How can a small helical protein cover exposed aromatic side chains while also satisfying the acidic loops and backbone polar groups nearby? That is the problem posed by this site on a Nudix hydrolase domain-containing protein from Bacillales. All structures and outcomes here come from computation, and none has been measured.

Target sequence: MFHWKGAAGVCINENNQILMVLQAAPDEEPKWTIPSGGIEGRETYEEACIREFEEETGLTVEIVSKLQDKNGVNAQYGISYDLQYFLVEQVSGELTLQDPDDFILEIAWKSADELDSLEMSYPEDVAFLKELLVKATES

Starting minibinder, 65 residues: MSLEEKMIEFAEDSREEIQHGLKVKEKSKKKKSKDAIVFLFLWNFYKILKRLDRWEKEIEEEEKQ

In silico complex, binder last:
């Protein structure tokens, strides 16, 4: 059993949109997700979130708060996992398709209504992300 | 720390993930998984391999100069 640890960053702009990336490995169908990836070396979850966000989007961000954890087991493939979600805020940079591995095909801001039509890596995240967008308009 | 030292440290830190990723990759060739975490795990596995390959090429270019 391998225990996988990852972090994901939710960034909301002043137009109430979430920054999304379209990603695919070779020979796989592309899927939309929020910027995310695995912990490397001795990083904290927060450090991994910031690193992955910059690598995938070009934006330098800071952690605002922790939103939730997602965890589970896939016994067929011998994976257990813990994925932490953070609210992040842009501190510098500009959107750039700079992924040196060429796995990020598109970067786009998406509204709540647009989320319903996306081919998502985690379809169950749509409700969660929409709830966050509602809360952002109330502040 | 030199680029070669960074690569070696990263490879050692990633060893279990790489070893497990090879097994997952081989198993997924026989039957594709629709599980999102398996997809994300494999995606991250490929990123690790490409980073190591990229660093190896950079080291080789440095040695030619």
């Amino acid at each position: 059993m391998f225990h996988w640890k990852g972090a994901a960053g939710v960034c909301i702009n002043e137009n109430n949109q979430i920054l999304m990336v379209l990603q695919a490995a070779p020979d796989e169908e592309p899927k939309w997700t929020i910027p995310s990836g695995g912990i490397e070396g001795r990083e904290t979850y927060e450090e991994a979130c910031i690193r992955e966000f910059e690598e995938e989007t070009g934006l330098t961000v800071e952690i605002v708060s922790k939103l939730q954890d997602k965890n589970g087991v896939n016994a067929q493939y011998g994976i257990s996992y813990d994925l932490q979600y953070f609210l992040v805020e842009q501190v510098s940079g500009e959107l750039t398709l700079q992924d040196p591995d060429d796995f990020i095909l598109e970067i786009a801001w998406k509204s709540a209504d647009e989320l319903d039509s996306l081919e998502m890596s985690y379809p169950e995240d749509v409700a969660f992300l929409k709830e966050l967008l509602v809360k952002a308009t109330e502040s | 720390m030199s680029l070669e030292e960074k690569m070696i440290e990263f490879a050692e830190d990633s060893r279990e993930e790489i070893q497990h990723g090879l097994k997952v990759k081989e198993k997924s060739k026989k039957k594709k998984s629709k599980d999102a975490i398996v997809f994300l795990f494999l995606w991250n596995f490929y990123k690790i391999l490409k980073r190591l390959d990229r660093w190896e090429k950079e080291i080789e270019e440095e040695e030619k100069q």

Each variant is compared with its parent, the best design so far. Residues belong to the binder unless marked as the target's.

## Variant 1: Both helices

What happens with H20Q/F41I, one mutation in each helix?

Prediction: It ranks far worse. H20 touched target F2 and hydrogen-bonded to the backbone of target Y77 and G78, whereas glutamine finds no lasting partner. Position 41 trades target F2 for Y81, and the binder shifts. Either mutation could be responsible.

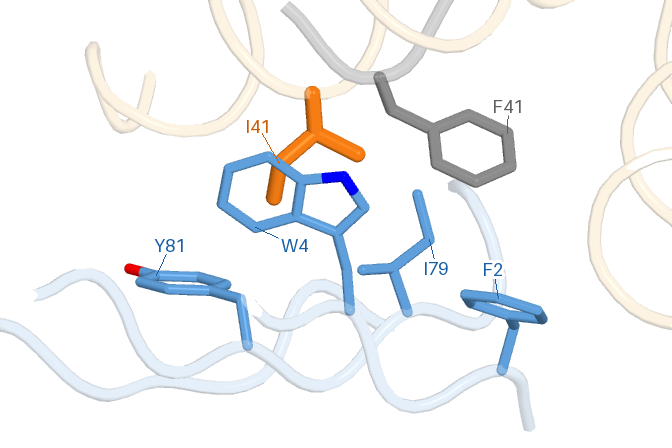
F41I beside target F2, W4, I79 and Y81, with the old side chain gray, the new one orange and target residues blue. Only one of the repeated predictions is pictured each time, with dashes for its possible hydrogen bonds; some don't hold up in repeat predictions, and the text doesn't count them.

## Variant 2: Amide to acid

Can helix 2 accept N44E?

Prediction: The ranking is far worse. N44 hydrogen-bonded to the backbone of target G38, and with glutamate the binder cannot be placed reliably. Glutamate is longer, charged and unable to donate a hydrogen bond, any of which might matter.

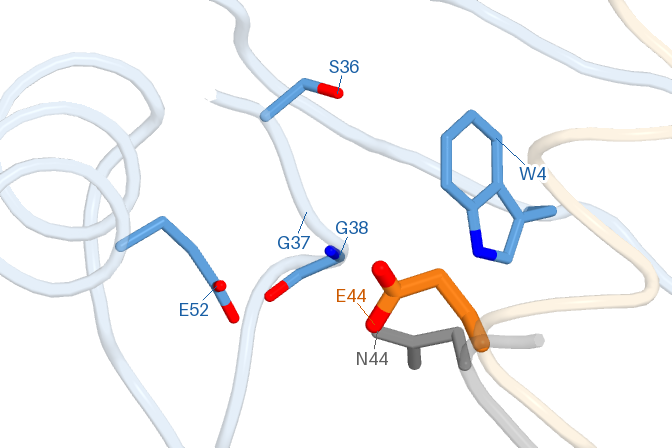
N44E with target W4, G38 and E52.

## Variant 3: A ring's hydroxyl

Does Y46F in helix 2 make a difference?

Prediction: It ranks about the same, so the parent stays. The ring still meets target F103 and exchanges target A25 for P26, suggesting that the hydroxyl contributes little.

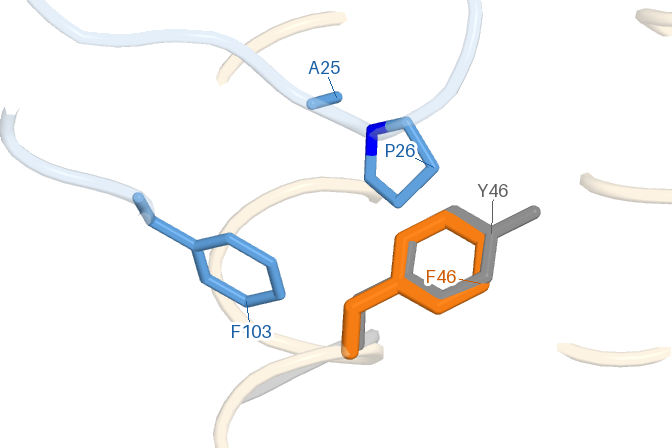
Y46F with target A25, P26 and F103.

## Variant 4: Added aromatics

How does M7Y/A36F fare, adding a ring to each helix?

Prediction: It ranks better and becomes the parent. At the start of helix 2, alanine touched target S121 and Y122, while phenylalanine lies against target Y81 and Y122. Nearby F39 gains target K31 and S121. Position 7 has no stable contact before or after, so aromatic packing at 36 is the likelier explanation, though it is not tested alone.

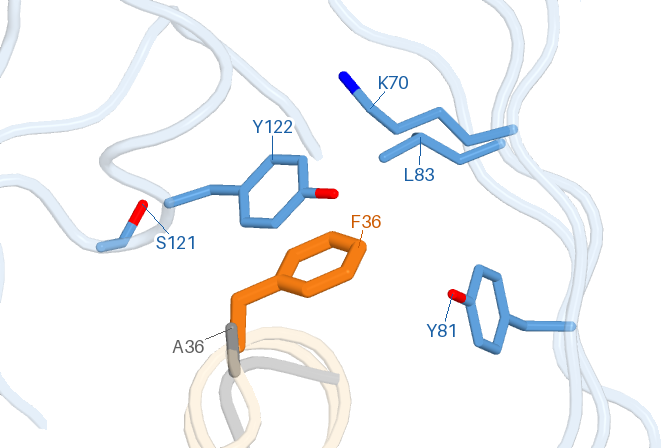
A36F with target Y81, S121 and Y122.

## Variant 5: Large to small

What follows from W43S, midway along helix 2?

Prediction: This ranks better and is carried forward. Tryptophan contacted target Q23, E56, F103 and I104, while serine only grazes target Q23 and A25. However, binder K47 gains a salt bridge to target D99, and binder R51 exchanges target E55 for D101. Removing bulk may let the helix settle against that acidic loop.

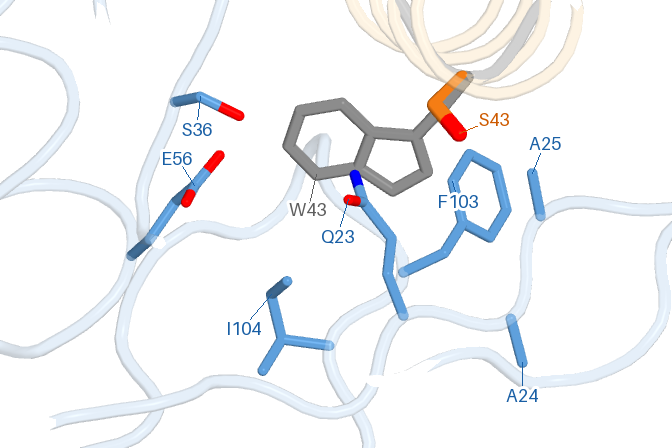
W43S with target Q23, A25, E56, F103 and I104.

## Variant 6: Adjacent positions

What does F36D/I37L do at the start of helix 2?

Prediction: The pair ranks far worse. Position 36 loses target Y81, and although aspartate pairs with target K70, it also approaches the like-charged target E124. Position 37 loses target W4. Both charge repulsion and reduced aromatic contact could contribute.

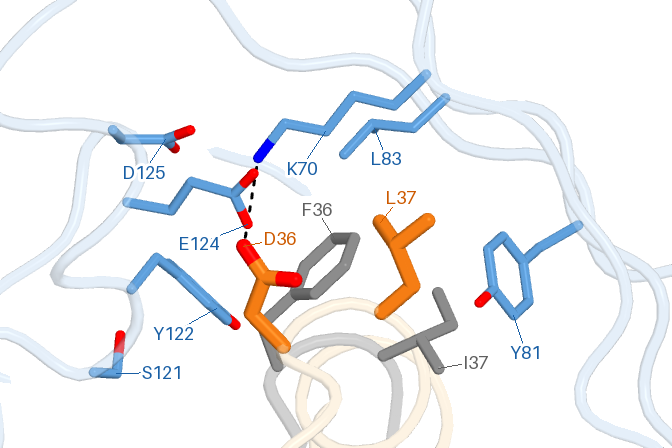
F36D/I37L with target K70, Y81, Y122 and E124.

## Variant 7: Helix 1 and the loop

How does H20Y/S33I compare with the parent?

Prediction: It comes out far worse. Tyrosine preserves the contacts of H20 with target F2 and G78, but not its backbone hydrogen bonds. In the loop, position 33 moves from target Y77 to E28. A looser hold around target Y77 is plausible, and either mutation could cause it.

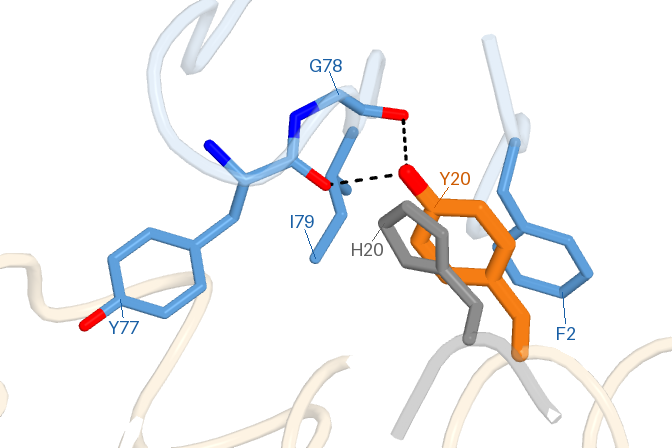
H20Y with target F2, Y77, G78 and I79.

## Variant 8: Proline and methionine

Does F36P/L40M suit the early turns of helix 2?

Prediction: The variant ranks far worse. Methionine keeps the contact of L40 with target W4 and adds target L83 and Y122. Proline retains target Y122 but gives up Y81. Losing the aromatic ring or constraining the backbone may be costly, though methionine cannot be cleared.

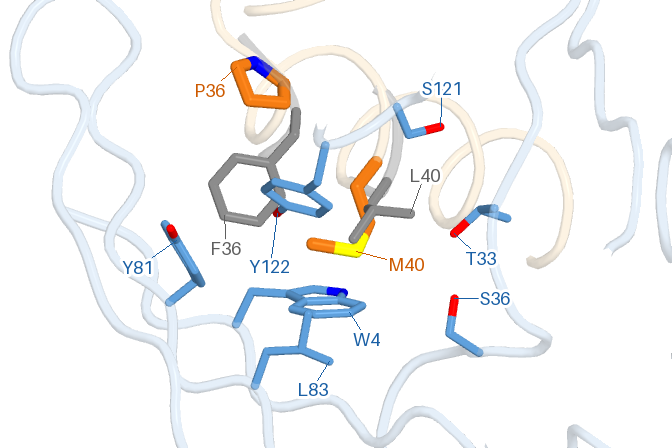
F36P/L40M with target W4, Y81, L83 and Y122.

## Variant 9: Along helix 2

What is the effect of S43N/R51Y?

Prediction: It ranks far worse, and no dependable complex emerges. S43 only brushed the target, while binder R51 formed salt bridges with target E40 and D101. Tyrosine removes that positive charge, a possible cause that cannot be separated from the mutation at 43.

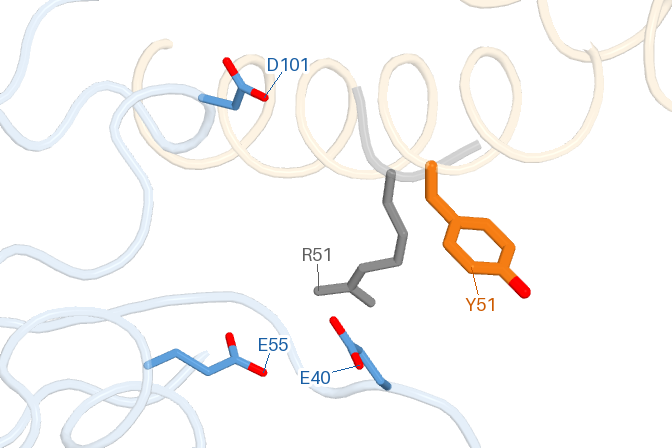
R51Y with target E40, E55 and D101.

## Variant 10: Two leucines

Can helix 2 take F36L/N44L?

Prediction: The result is far worse, with the binder's placement uncertain. The mutations remove the ring that met target Y81 and Y122 and the amide that bonded to target G38. Together with N44E, this suggests a need for asparagine at 44, although F36L may contribute.

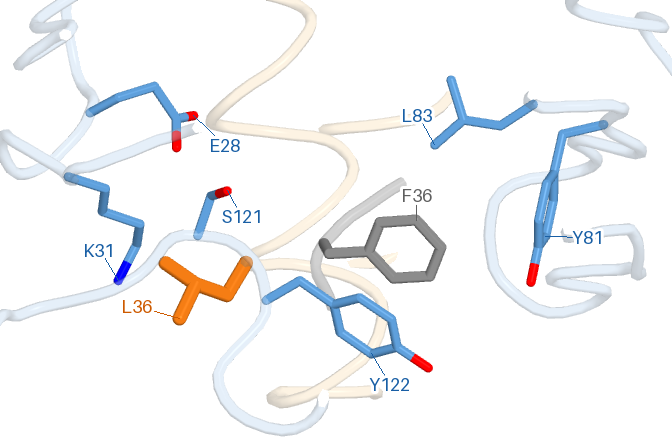
F36L, with the variant laid onto the earlier design's pose, near target Y81, L83 and Y122.

## Variant 11: Ring to amide

Where does F39N in helix 2 rank?

Prediction: Worse than the parent. Phenylalanine rested against target Q23, K31 and S121, and asparagine keeps no regular contact. Even polar residues offer carbon surfaces for packing, which the shorter amide probably cannot cover.

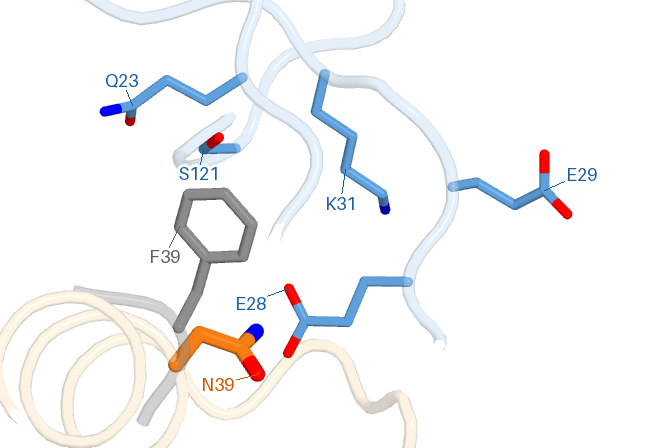
F39N with target Q23, K31 and S121.

## Variant 12: A shifted branch

What does I37L in helix 2 do alone?

Prediction: It ranks far worse. Both isomers touch target Y81, but leucine trades target W4 for I79, and neighbouring F36 slips off target Y81. Shape appears to matter beyond hydrophobicity here. This mutation could be enough to explain the F36D/I37L outcome.

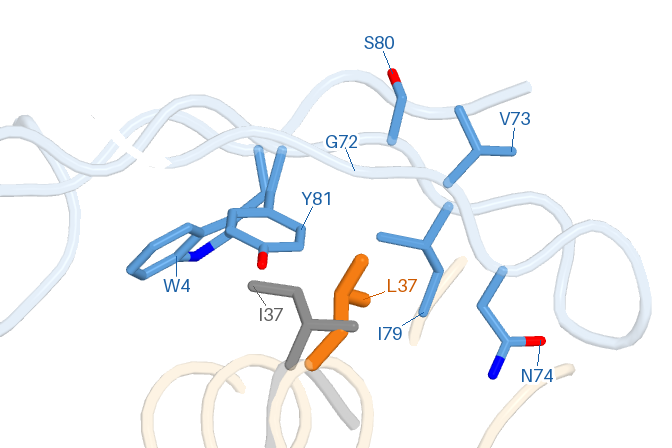
I37L with target W4, I79 and Y81.

## Variant 13: Charges on helix 1

What comes of E17L/K31E?

Prediction: The pair ranks better and joins the parent. Position 17 still touches target F2, now with a nonpolar side chain that should suit the ring. Binder K31 bonded to target Y77 through its backbone, whereas E31 hydrogen-bonds to target Q76 and Y77. Elsewhere, N44 switches its hydrogen bond from target G38 to W4. Neither mutation can be credited separately.

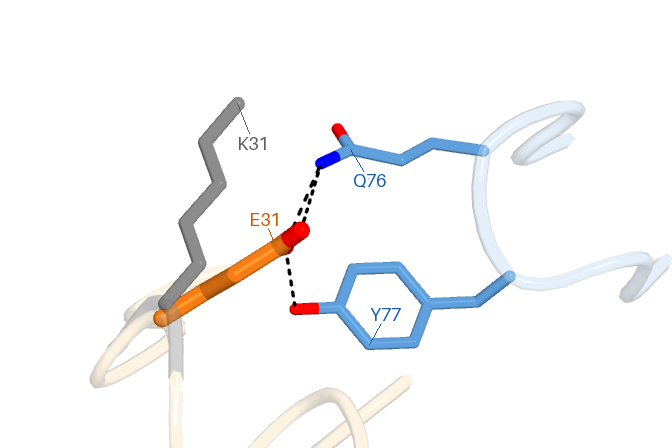
K31E with target Q76 and Y77.

## Variant 14: Moving an arginine

How does helix 2 respond to Y46R/R51Q?

Prediction: The design ranks worse. Position 46 keeps target F103 but loses A25 and P26, and glutamine at 51 forfeits the salt bridges to target E40 and D101. New bridges from helix 1 to target R42 apparently do not compensate.

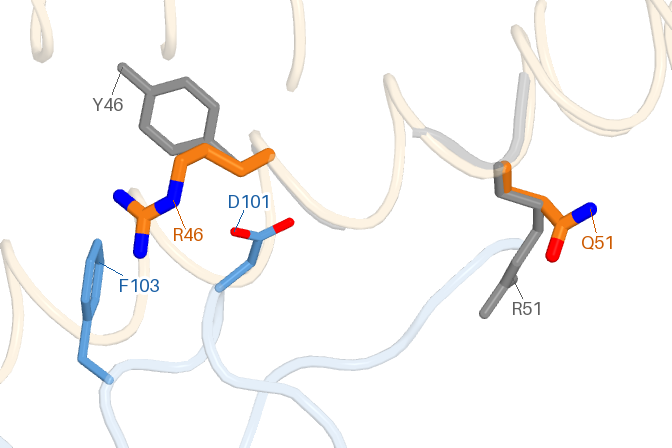
Y46R/R51Q, with the old binder laid onto the new pose, near target D101 and F103.

## Variant 15: The loop and helix 2

What happens with S33E/R54K?

Prediction: This combination ranks worse. Position 33 leaves target Y77 for a salt bridge with target K31. R54 lay against target P100 and paired with D101, which lysine scarcely reaches. Arginine's length and broad charged group may matter there.

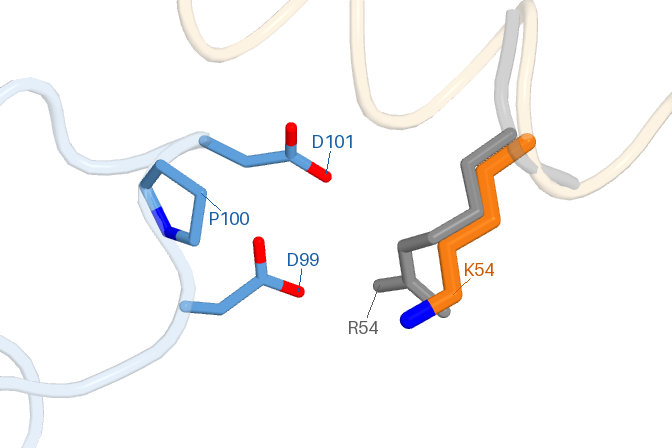
R54K with target D99, P100 and D101.

## Variant 16: Two phenylalanines

How does L17F/L40F fare, enlarging a side chain on each helix?

Prediction: It ranks worse. F17 keeps target F2 and adds W4, while F40 keeps target W4 and adds T33 and S121. Meanwhile, N44 loses its hydrogen bond to target W4. Crowding around that tryptophan may outweigh the extra contact.

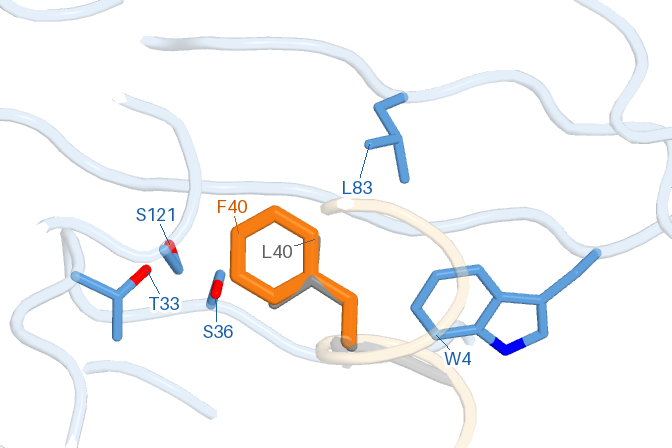
L40F with target W4, T33 and S121.

## Variant 17: An acid in the loop

What does S33E do by itself?

Prediction: The ranking is essentially unchanged, and the parent is kept. Contact with target Y77 again gives way to a salt bridge with target K31. That seemingly even trade points to R54K as the liability in S33E/R54K.

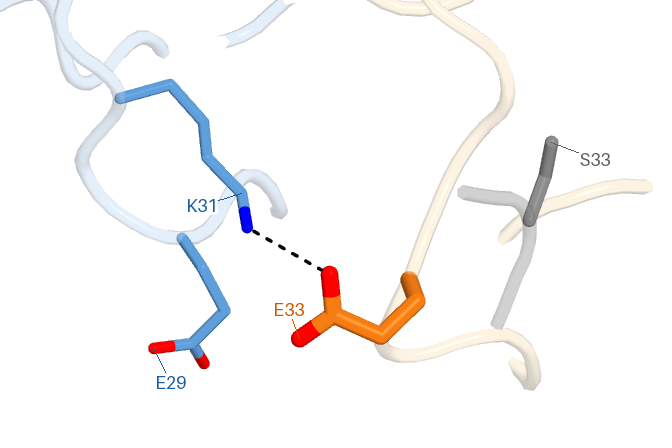
S33E, with the old binder laid onto the new pose, near target E29 and K31.

## Variant 18: Backbone and charge

Can helix 1 accommodate L17P/K27E?

Prediction: It ranks far worse. Position 17 still touches target F2, and position 27 keeps target Y77 but loses Q76. F41 and N44 both lose target W4. Proline may distort the helix, though the charge reversal could also contribute.

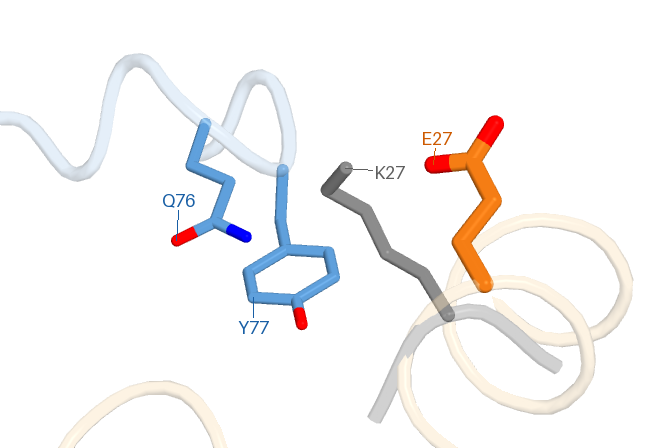
K27E with target Q76 and Y77.

## Variant 19: Ring to cation

How does F39R in helix 2 compare?

Prediction: It ranks worse. Arginine replaces the ring's contacts with a salt bridge to target E28, but sits near the positive target K31. I37 and F41 also lose target W4. As with F39N, a polar side chain seems a poor substitute for the ring.

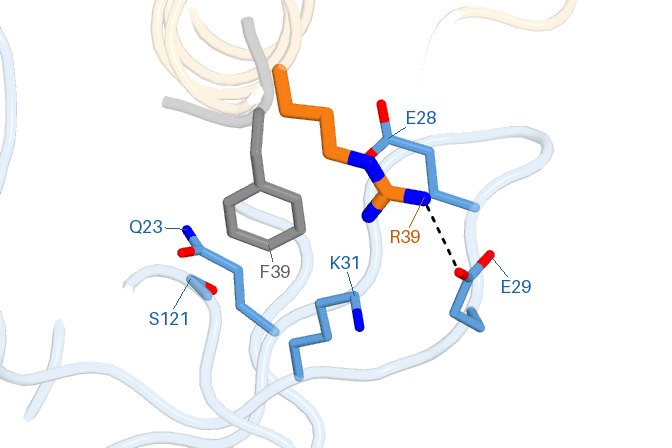
F39R with target Q23, E28, K31 and S121.

## The resulting design

The best design carries M7Y/E17L/K31E/A36F/W43S. It ranks far better than the start, and its interface is predicted with confidence.

Final sequence: MSLEEKYIEFAEDSRELIQHGLKVKEKSKKEKSKDFIVFLFLSNFYKILKRLDRWEKEIEEEEKQ

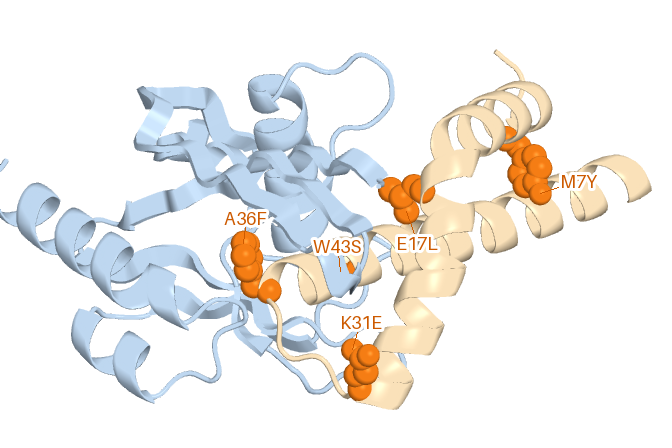
The final complex, with the target pale blue, the binder pale orange and side chains that differ from the start as orange spheres.

## What does this target want from a binder?

The predictions favor a closely fitted nonpolar face on helix 2: F36 against target Y81 and Y122, F39 against target Q23, K31 and S121, and I37, L40 and F41 around target W4. Beside these, they favor a hydrogen-bonding asparagine at 44 and a small serine over tryptophan at 43. Either tyrosine or phenylalanine appears to serve at 46.

On helix 1, the favored design has L17 against target F2, with H20 and E31 supplying hydrogen bonds around target Y77. Farther along helix 2, binder K47, R51 and R54 offer positive charge to the acidic patch around target D99 and D101. These preferences rest on modelled contacts and mostly paired mutations, so they are less certain.

The predictions argue against leucine at 37, asparagine or arginine at 39, and glutamate at 44. Variants that put proline in a helix, replace H20 or remove the arginine at 51 or 54 also rank worse. Added bulk around target W4 deserves caution too, since more contact does not by itself bring a better ranking.